Client: The target is HicB from an unclassified Smithella: MKKDMMEYKGYFGSAHYSDDDQVFFGKLEYISDLVSYEGVDVKSLQKAFKESVDDYLTACEKTGKDPEKPFKGTFNIRIDPDLHKKLVETATDQGITLNAYIKDVLRQAVISDHV

The starting antibody Fv, numbered sequentially along each chain, is: VH: QVQLPESGPRLVKPSETLSLTCSVSGELIMLSVELWTWIRQHPGKGLEWIGNIKRNGSTSYSPSLKTRLTISIDTSKNQFYLRLNSATAADTAVYYCARDQRDVSSDRYRNFGLDVWGQGTTVTVSS VL: DIVMTQSPLSLPVTPGEPASISCRSSQSLLKSSGTNRLDWYLQKPGQSPQLLIYLASNRASGVPDRFSGSGSGTYFTLKISRVEAEDVGVYYCMQSTKRPLTFGQGTKVEIK

Computed backbone of the complex, before any changes:
Amino acid sequence: MKKDMMEYKGYFGSAHYSDDDQVFFGKLEYISDLVSYEGVDVKSLQKAFKESVDDYLTACEKTGKDPEKPFKGTFNIRIDPDLHKKLVETATDQGITLNAYIKDVLRQAVISDHV
Amino acid sequence: QVQLPESGPRLVKPSETLSLTCSVSGELIMLSVELWTWIRQHPGKGLEWIGNIKRNGSTSYSPSLKTRLTISIDTSKNQFYLRLNSATAADTAVYYCARDQRDVSSDRYRNFGLDVWGQGTTVTVSS
Amino acid sequence: DIVMTQSPLSLPVTPGEPASISCRSSQSLLKSSGTNRLDWYLQKPGQSPQLLIYLASNRASGVPDRFSGSGSGTYFTLKISRVEAEDVGVYYCMQSTKRPLTFGQGTKVEIK
């Protein structure tokens, strides 16, 4: 299910409600670093989200860390050695890189055939 | 490791301002919704919550201290501060800073309690 | 303010035996989510307090499983299944259901 999210400088922010604490809250989504924010209404939550993105980028700059970006197109997986070998062999047979072959396979798997 | 050393004058004269600094290391205040907290412990007695501050400067104060109390934060120095005006002998205590950890990694806003404490600093109010 | 009352205030223990501390609140600590905003802290001699239990029953990181918390609403219990010499100190309950946050008076646990 697709969620409505705030967007700023290429980052996505979730929004939730806590009745226990009478606050709206969220975090930057689709990155592993934990960056969170809260507000008491829509405007303050949106402001807190944008400030959190700016603060995250500032903190990364100060510490020399390359900031994580959502959906950079890079991730790690673990697969069986036999599957790994077959992927390499297939890509070689097609005259393309392993990465190019895997990209095409993944695209086909997630893109609907117009059904 | 997150550490929260307290610092400031150990002796304060009556009617003057009690002023303390908590220096946060191992974590950046600017990146979290955690509550940065002051607690004190009177001689031979239990613990008293003073108040807390969020990274955006929003505060919550103990009602008994509110009229004399200012808690402030400087995210660029990674520090937060306690000011208690018009000090009296009743303010003699060990002062702690502590982190009130929040978890926003799920669809819930959970409190994990005061999970990190400073070592404490003794402040004596006397002439 | 929510008043937190601990019992007993002094608890002499024999190593290897169980111990139990109760905490009673003047108002319910149960939030609408079904959680109880009740924590337990241990202050060992000469040290700062350390978190043992949060939200009534969850052990904090690094806390041995001989410590357990239970209870709901206005009555809570901390149990030590087998007391060790390192468990001496003052135990505090604290509520965070309403501002101001308030602590119990403390229970001093010591080897008899």

Consultant: Every structure here is computed, and every verdict on binding comes from a prediction about the interface rather than a measurement.

Client: What happens with heavy R55Y and S105N plus light S32Y and T35A?

Consultant: That mutant ranks far lower, with no reliable binding arrangement. In the starting design, heavy Arg55 in CDR-H2 hydrogen-bonds to the target's Ser36 backbone and Ser52 and forms a salt bridge with Asp55. Light Ser32 in CDR-L1 hydrogen-bonds to target Asp19 and Asp20. Bulky tyrosines may disrupt both polar sites, but the four mutations can't be separated.

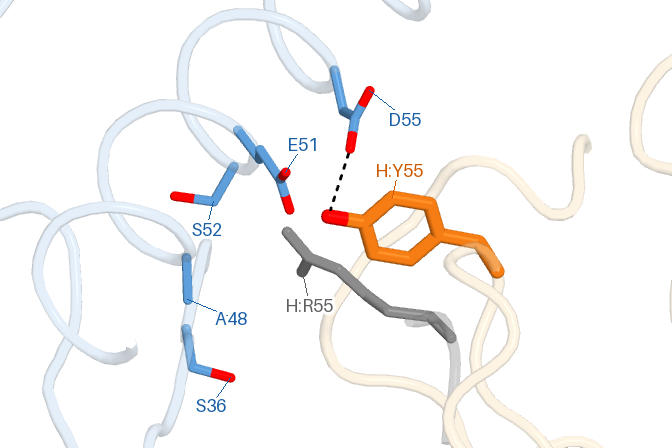
Heavy R55Y beside target Ser36, Ser52 and Asp55, with the old side chain gray, the new one orange and the target's residues blue. The close-ups each come from a single predicted structure, whose polar contacts are dashed; some don't hold up in repeat predictions, and the text doesn't count them.

Client: And heavy L28Y, R55K and D107P?

Consultant: The predicted effect is positive, making this the current lead. The antibody shifts, and heavy Tyr28 in CDR-H1 rests against target Thr63, whereas leucine met Ala59. Heavy Lys55 retains only the bond to the target's Ser36 backbone, and Pro107 gives up aspartate's faint contacts. The contacts don't clearly explain the gain, though the salt bridge to target Asp55 appears dispensable.

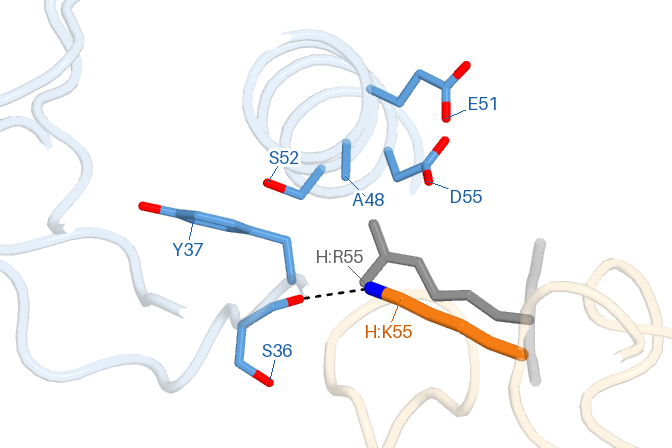
Heavy R55K with target Ser36, Ser52 and Asp55.

Client: How about heavy V33F and R110M with light S33Y and R37N?

Consultant: It ranks far below the current lead and finds no dependable placement. Heavy Val33 lay along the target's Ser36–Glu38 strand, and heavy Arg110 against Leu34. Light Ser33 hydrogen-bonded to target Asp20, while light Arg37 formed salt bridges with Asp20 and Asp21. Neutral asparagine can't replace that charge pairing, which is one plausible cause.

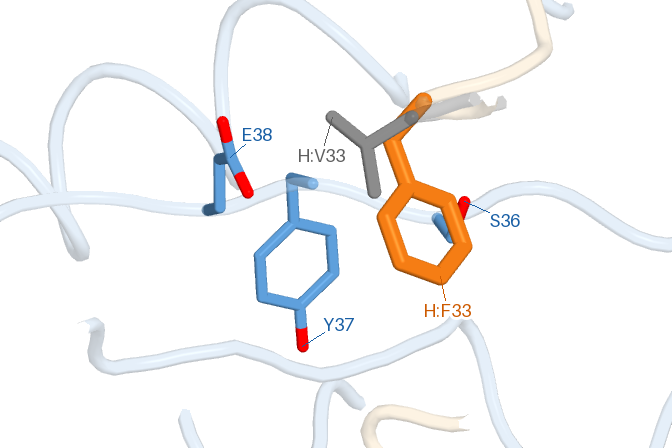
Heavy V33F laid onto the earlier design's pose, by target Ser36, Tyr37 and Glu38.

Client: What do heavy L35R and light K31A do?

Consultant: Their predicted effect is strongly negative, and the placement is uncertain. Light Lys31 lay against target Asp20 and hydrogen-bonded to its backbone, which alanine's methyl group can't do. Heavy Leu35 had no consistent target contact, so any harm from arginine there may be indirect.

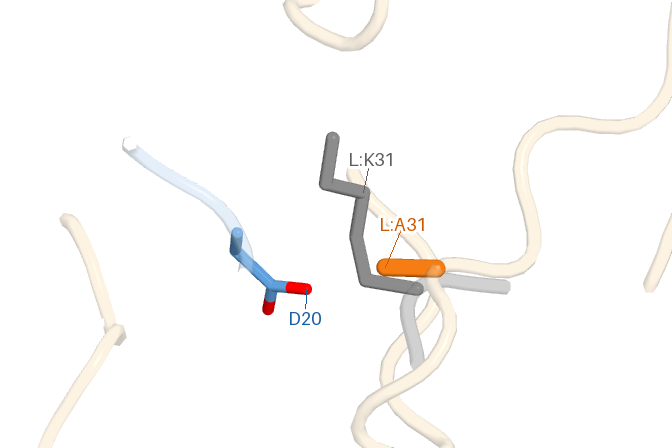
Light K31A next to target Asp20.

Client: Suppose we take heavy S32D and S105T.

Consultant: The mutant ranks much lower, without a trustworthy complex. Heavy Ser32 grazed target Ser36, and heavy Ser105 in CDR-H3 rested on Phe25. Aspartate adds negative charge facing an acidic surface, and threonine adds a branch that might crowd the ring; either could be responsible.

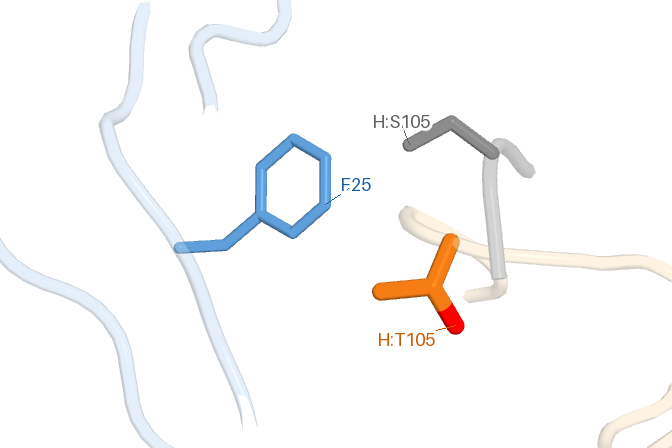
Heavy S105T beside target Phe25.

Client: What about heavy M30A and D103A?

Consultant: The ranking is about level, so the current lead stays. Heavy Ala30 only brushes target Asp55, where methionine made fuller contact, and heavy 103 has no regular contact either way. Neither original side chain seems essential.

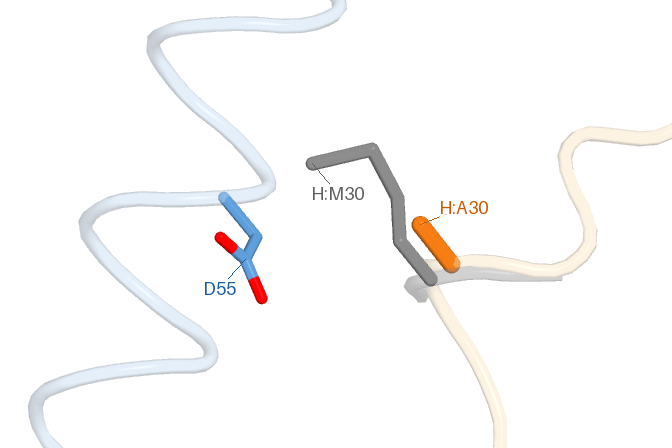
Heavy M30A with target Asp55.

Client: And heavy V33D with light S33E?

Consultant: The predicted effect is sharply negative, with no settled arrangement. Heavy Val33 sat against target Glu38 and light Ser33 bonded to Asp20. Both replacements put an acid beside an acid, so repulsion is a likely explanation.

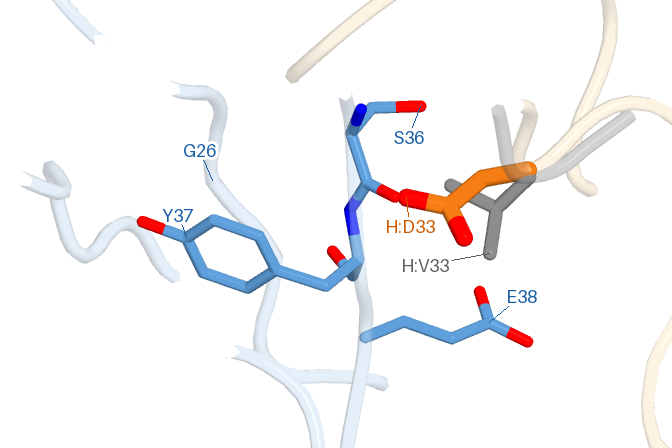
Heavy V33D laid onto the earlier design's pose, near target Ser36, Tyr37 and Glu38.

Client: How do heavy L31R, V33L and R102T fare?

Consultant: Far lower in rank, and no convincing complex emerges. Heavy Leu31 made a backbone-to-backbone hydrogen bond with target Ser36 and nestled against Asp55, Tyr56 and Ala59 on the helix. A long, charged arginine may suit that partly hydrophobic spot poorly. However, heavy Val33's strand contact and Arg102's glancing contact with target Asp21 are altered too.

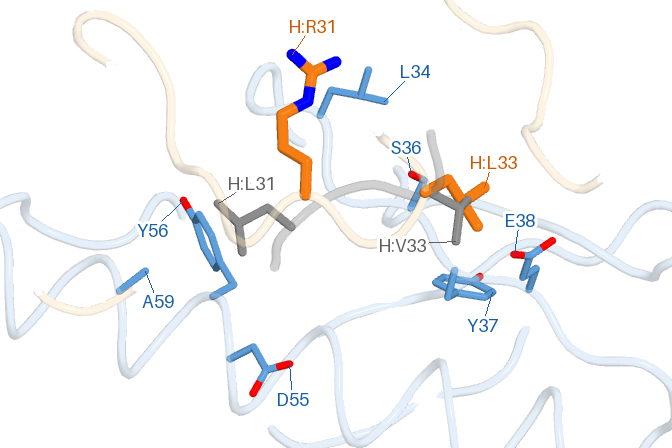
Heavy L31R and V33L among target Ser36, Tyr37, Glu38, Asp55, Tyr56 and Ala59.

Client: What comes of heavy Y28T, V33Y and R102K?

Consultant: The predicted effect is roughly neutral, and they aren't kept. In a shifted pose, heavy Thr28 loses target Thr63, while heavy Val104 gains Lys27. Heavy Tyr33 preserves the backbone bond to target Ser36 and still meets Tyr37 and Glu38, so a large ring can fit there. Heavy Lys102 skims target Asp21 as arginine did.

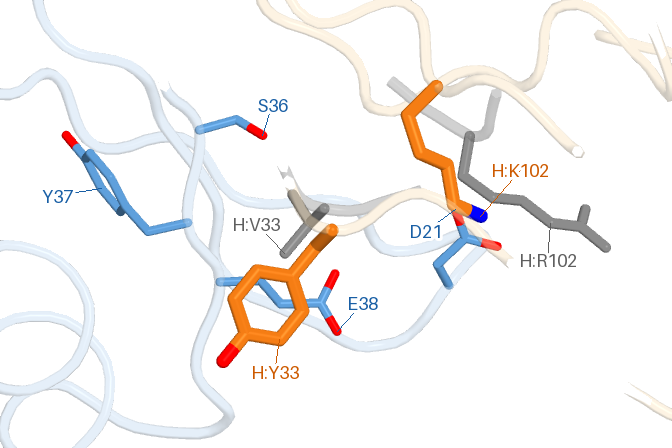
Heavy V33Y and R102K with target Asp21, Ser36, Tyr37 and Glu38.

Client: And heavy Y28F, M30A, P107G and R108S?

Consultant: This mutant ranks higher and becomes the current lead. Heavy Phe28 spans target Ala59 as well as Thr63, a good match of nonpolar ring and methyl groups, and Ala30 still meets Asp55. In CDR-H3, Gly107 and Ser108 lightly brush target Phe25. The pose shifts, adding a bond from heavy Lys55 to target Ser52, and contacts from heavy Val104 and Tyr109 to target Lys27 and Ser18. A more flexible loop may help, but the credit belongs to the set.

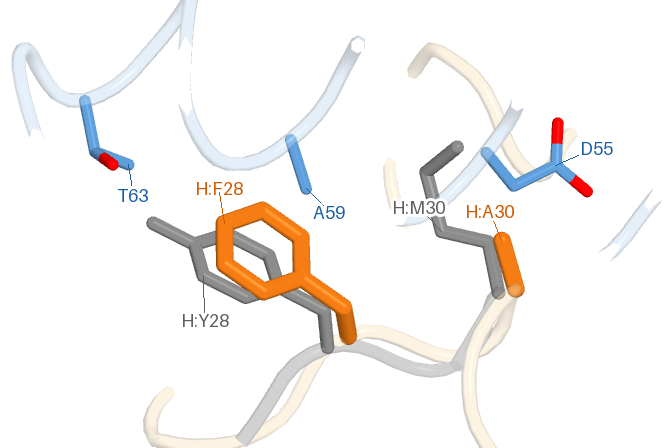
Heavy Y28F and M30A by target Asp55, Ala59 and Thr63.

Client: What about heavy S32A, V33A and K55R?

Consultant: The predicted effect is strongly negative. Heavy Ala33 keeps its backbone bond but no longer lies snugly against target Ser36. Heavy Ala32 grazes that residue as before, and Arg55 makes lysine's two hydrogen bonds. Such small differences don't explain so large a drop.

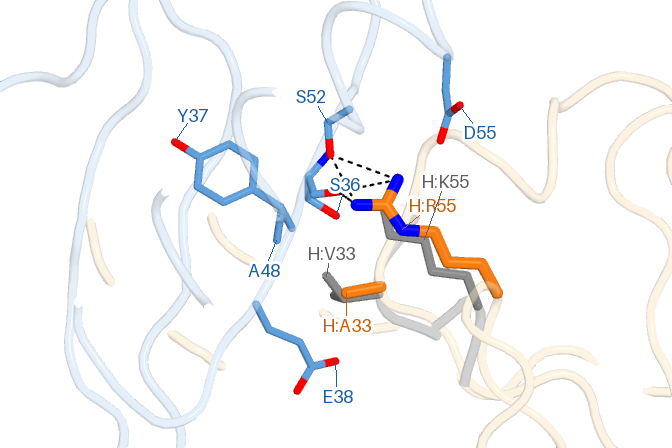
Heavy S32A's companion mutations, V33A and K55R, near target Ser36, Tyr37, Glu38 and Ser52.

Client: How about heavy L31Q and G107Y with light S32K?

Consultant: It ranks far lower, with no credible placement. Glutamine puts a polar group where heavy Leu31 met target Asp55 and Tyr56, and tyrosine adds bulk where heavy Gly107 skimmed His16 and Phe25. Lysine replaces light Ser32, whose short hydrogen bonds to target Asp19 and Asp20 may matter more than an opposite charge.

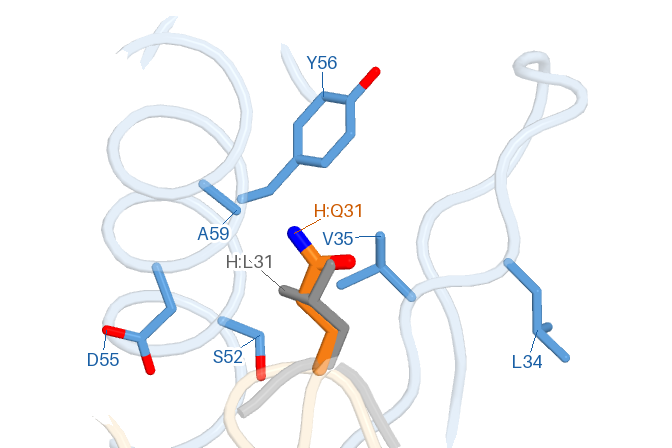
Heavy L31Q laid onto the earlier design's pose, beside target Asp55, Tyr56 and Ala59.

Client: And heavy Y109D and N111S with light S32D?

Consultant: The predicted effect is heavily negative. Heavy Tyr109 covered target Ser18, Asp21, Val23 and Phe25 and hydrogen-bonded to Glu38. Now heavy Asp109 sits near target Asp20 and light Asp32 near Asp19, suggesting repulsion. Heavy Ser111 loses a faint touch on target Asp21, and hydrogen bonds from heavy Lys55, light Lys31 and light Ser33 disappear.

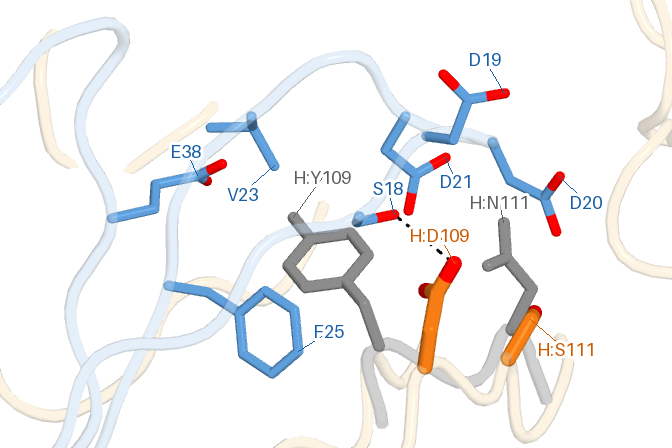
Heavy Y109D and N111S around target Asp19, Asp20, Asp21 and Phe25.

Client: What do heavy F28L, A30P and Y109L do with light K31A?

Consultant: They rank lower. Heavy Leu28 reaches target Ala59 but not Thr63, Pro30 still meets Asp55, and light Ala31 loses the hydrogen bond to Asp20. Heavy Leu109 keeps target Ser18, Asp21 and Phe25 but lets go of Val23 and Glu38. Heavy Arg102 gains a salt bridge with that glutamate, apparently too little to compensate.

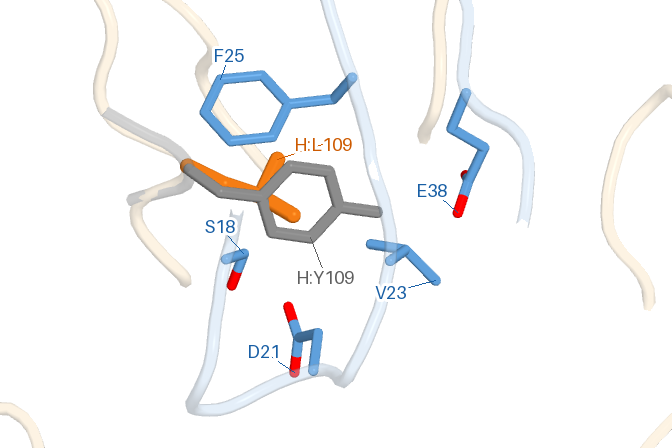
Heavy Y109L with target Ser18, Asp21, Val23, Phe25 and Glu38.

Client: And heavy Q101K with Y109L?

Consultant: The predicted effect is positive, and this becomes the current lead. Heavy Leu109 makes the same trade, with heavy Arg102 again pairing with target Glu38. Heavy Asn111 now hydrogen-bonds to target Asp21, and heavy Val104 adds Gly26. Heavy 101 has no consistent contact before or after, though lysine's charge may suit the acidic surface. The previous mutant's drop therefore probably involves its other mutations.

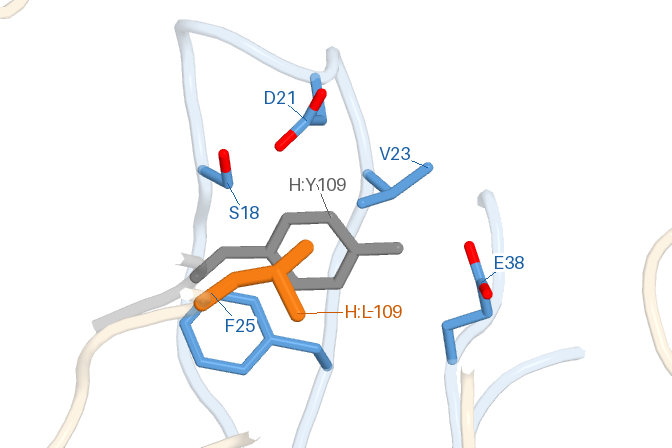
Heavy Y109L among target Ser18, Asp21, Phe25 and Glu38.

Client: What about heavy F28Y and S32G with light L101H?

Consultant: The rank hardly moves, so the current lead stands. Heavy Tyr28 covers target Ala59 and Thr63 like phenylalanine, heavy Gly32 still grazes Ser36, and light 101 remains without steady contact. Heavy Val33 loses target Glu38 and heavy Ser76 its backbone bond to Lys62, at little apparent cost.

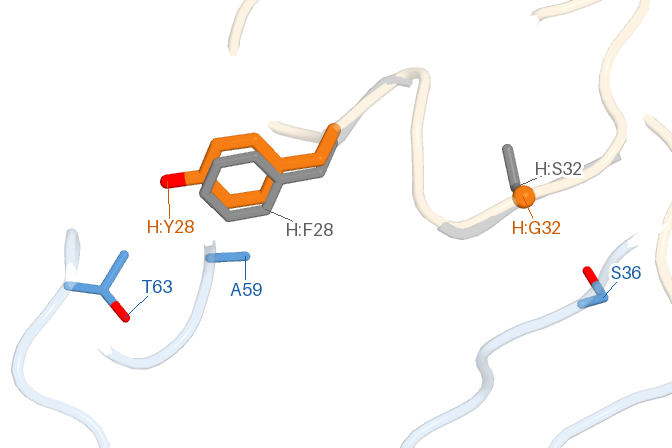
Heavy F28Y and S32G by target Ser36, Ala59 and Thr63.

Client: And heavy F28W, K55H and G107A with light T35V?

Consultant: That ranks below the current lead. Heavy His55 loses lysine's hydrogen bonds to target Ser36 and Ser52, perhaps through its shorter reach, and is the likeliest cause. Heavy Trp28 keeps target Ala59 and Thr63, and light Val35 still skims Asp20. Heavy Ala107 settles against target His16 and heavy Arg102 gains a salt bridge to Asp21, without offsetting the loss.

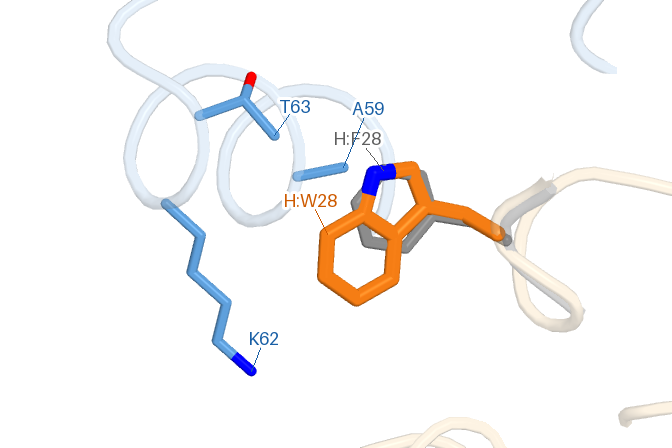
Heavy F28W near target Ala59, Lys62 and Thr63.

Client: Which design is best overall?

Consultant: The one carrying heavy L28F, M30A, R55K, Q101K, D107G, R108S and Y109L, with the light chain unchanged. It ranks far higher than the start, with a confidently predicted interface: VH: QVQLPESGPRLVKPSETLSLTCSVSGEFIALSVELWTWIRQHPGKGLEWIGNIKKNGSTSYSPSLKTRLTISIDTSKNQFYLRLNSATAADTAVYYCARDKRDVSSGSLRNFGLDVWGQGTTVTVSS VL: DIVMTQSPLSLPVTPGEPASISCRSSQSLLKSSGTNRLDWYLQKPGQSPQLLIYLASNRASGVPDRFSGSGSGTYFTLKISRVEAEDVGVYYCMQSTKRPLTFGQGTKVEIK

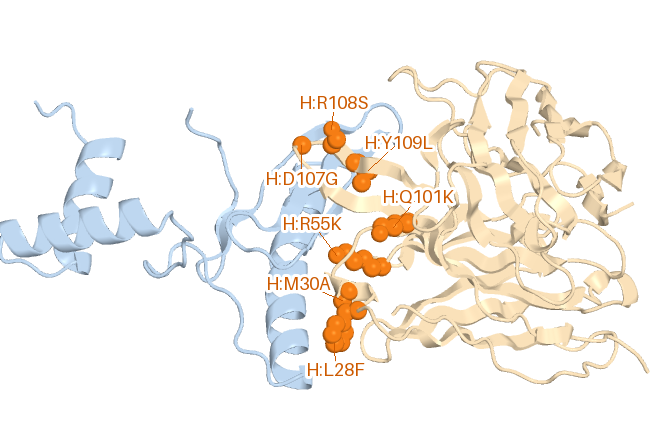
The final complex, with the target pale blue, the binder pale orange and side chains that differ from the start as orange spheres.

Client: So what does this target want from a binder?

Consultant: At the target's Asp19–Asp21 loop, the predictions favor hydrogen-bond donors and positive charge: light Lys31, Ser32, Ser33 and Arg37, plus heavy Asn111. Along the target's Ser36–Glu38 strand, they favor backbone bonds from heavy Leu31 and Val33, with heavy Lys54 and Arg102 pairing with Glu38 and a long donor, heavy Lys55, reaching Ser36 and Ser52.

Nonpolar side chains supply much of the rest: an aromatic at heavy 28 over target Ala59 and Thr63, heavy Leu31 against Tyr56, and heavy Val104 and Leu109 around Phe25. Heavy 30, 107 and 108 can be small.

Above all, avoid acids facing the target's acidic loop or Glu38. Be wary also of replacing heavy Leu31 or the light-chain donors, or placing a ring at heavy 55. Since the mutations came in groups, these preferences remain inferences.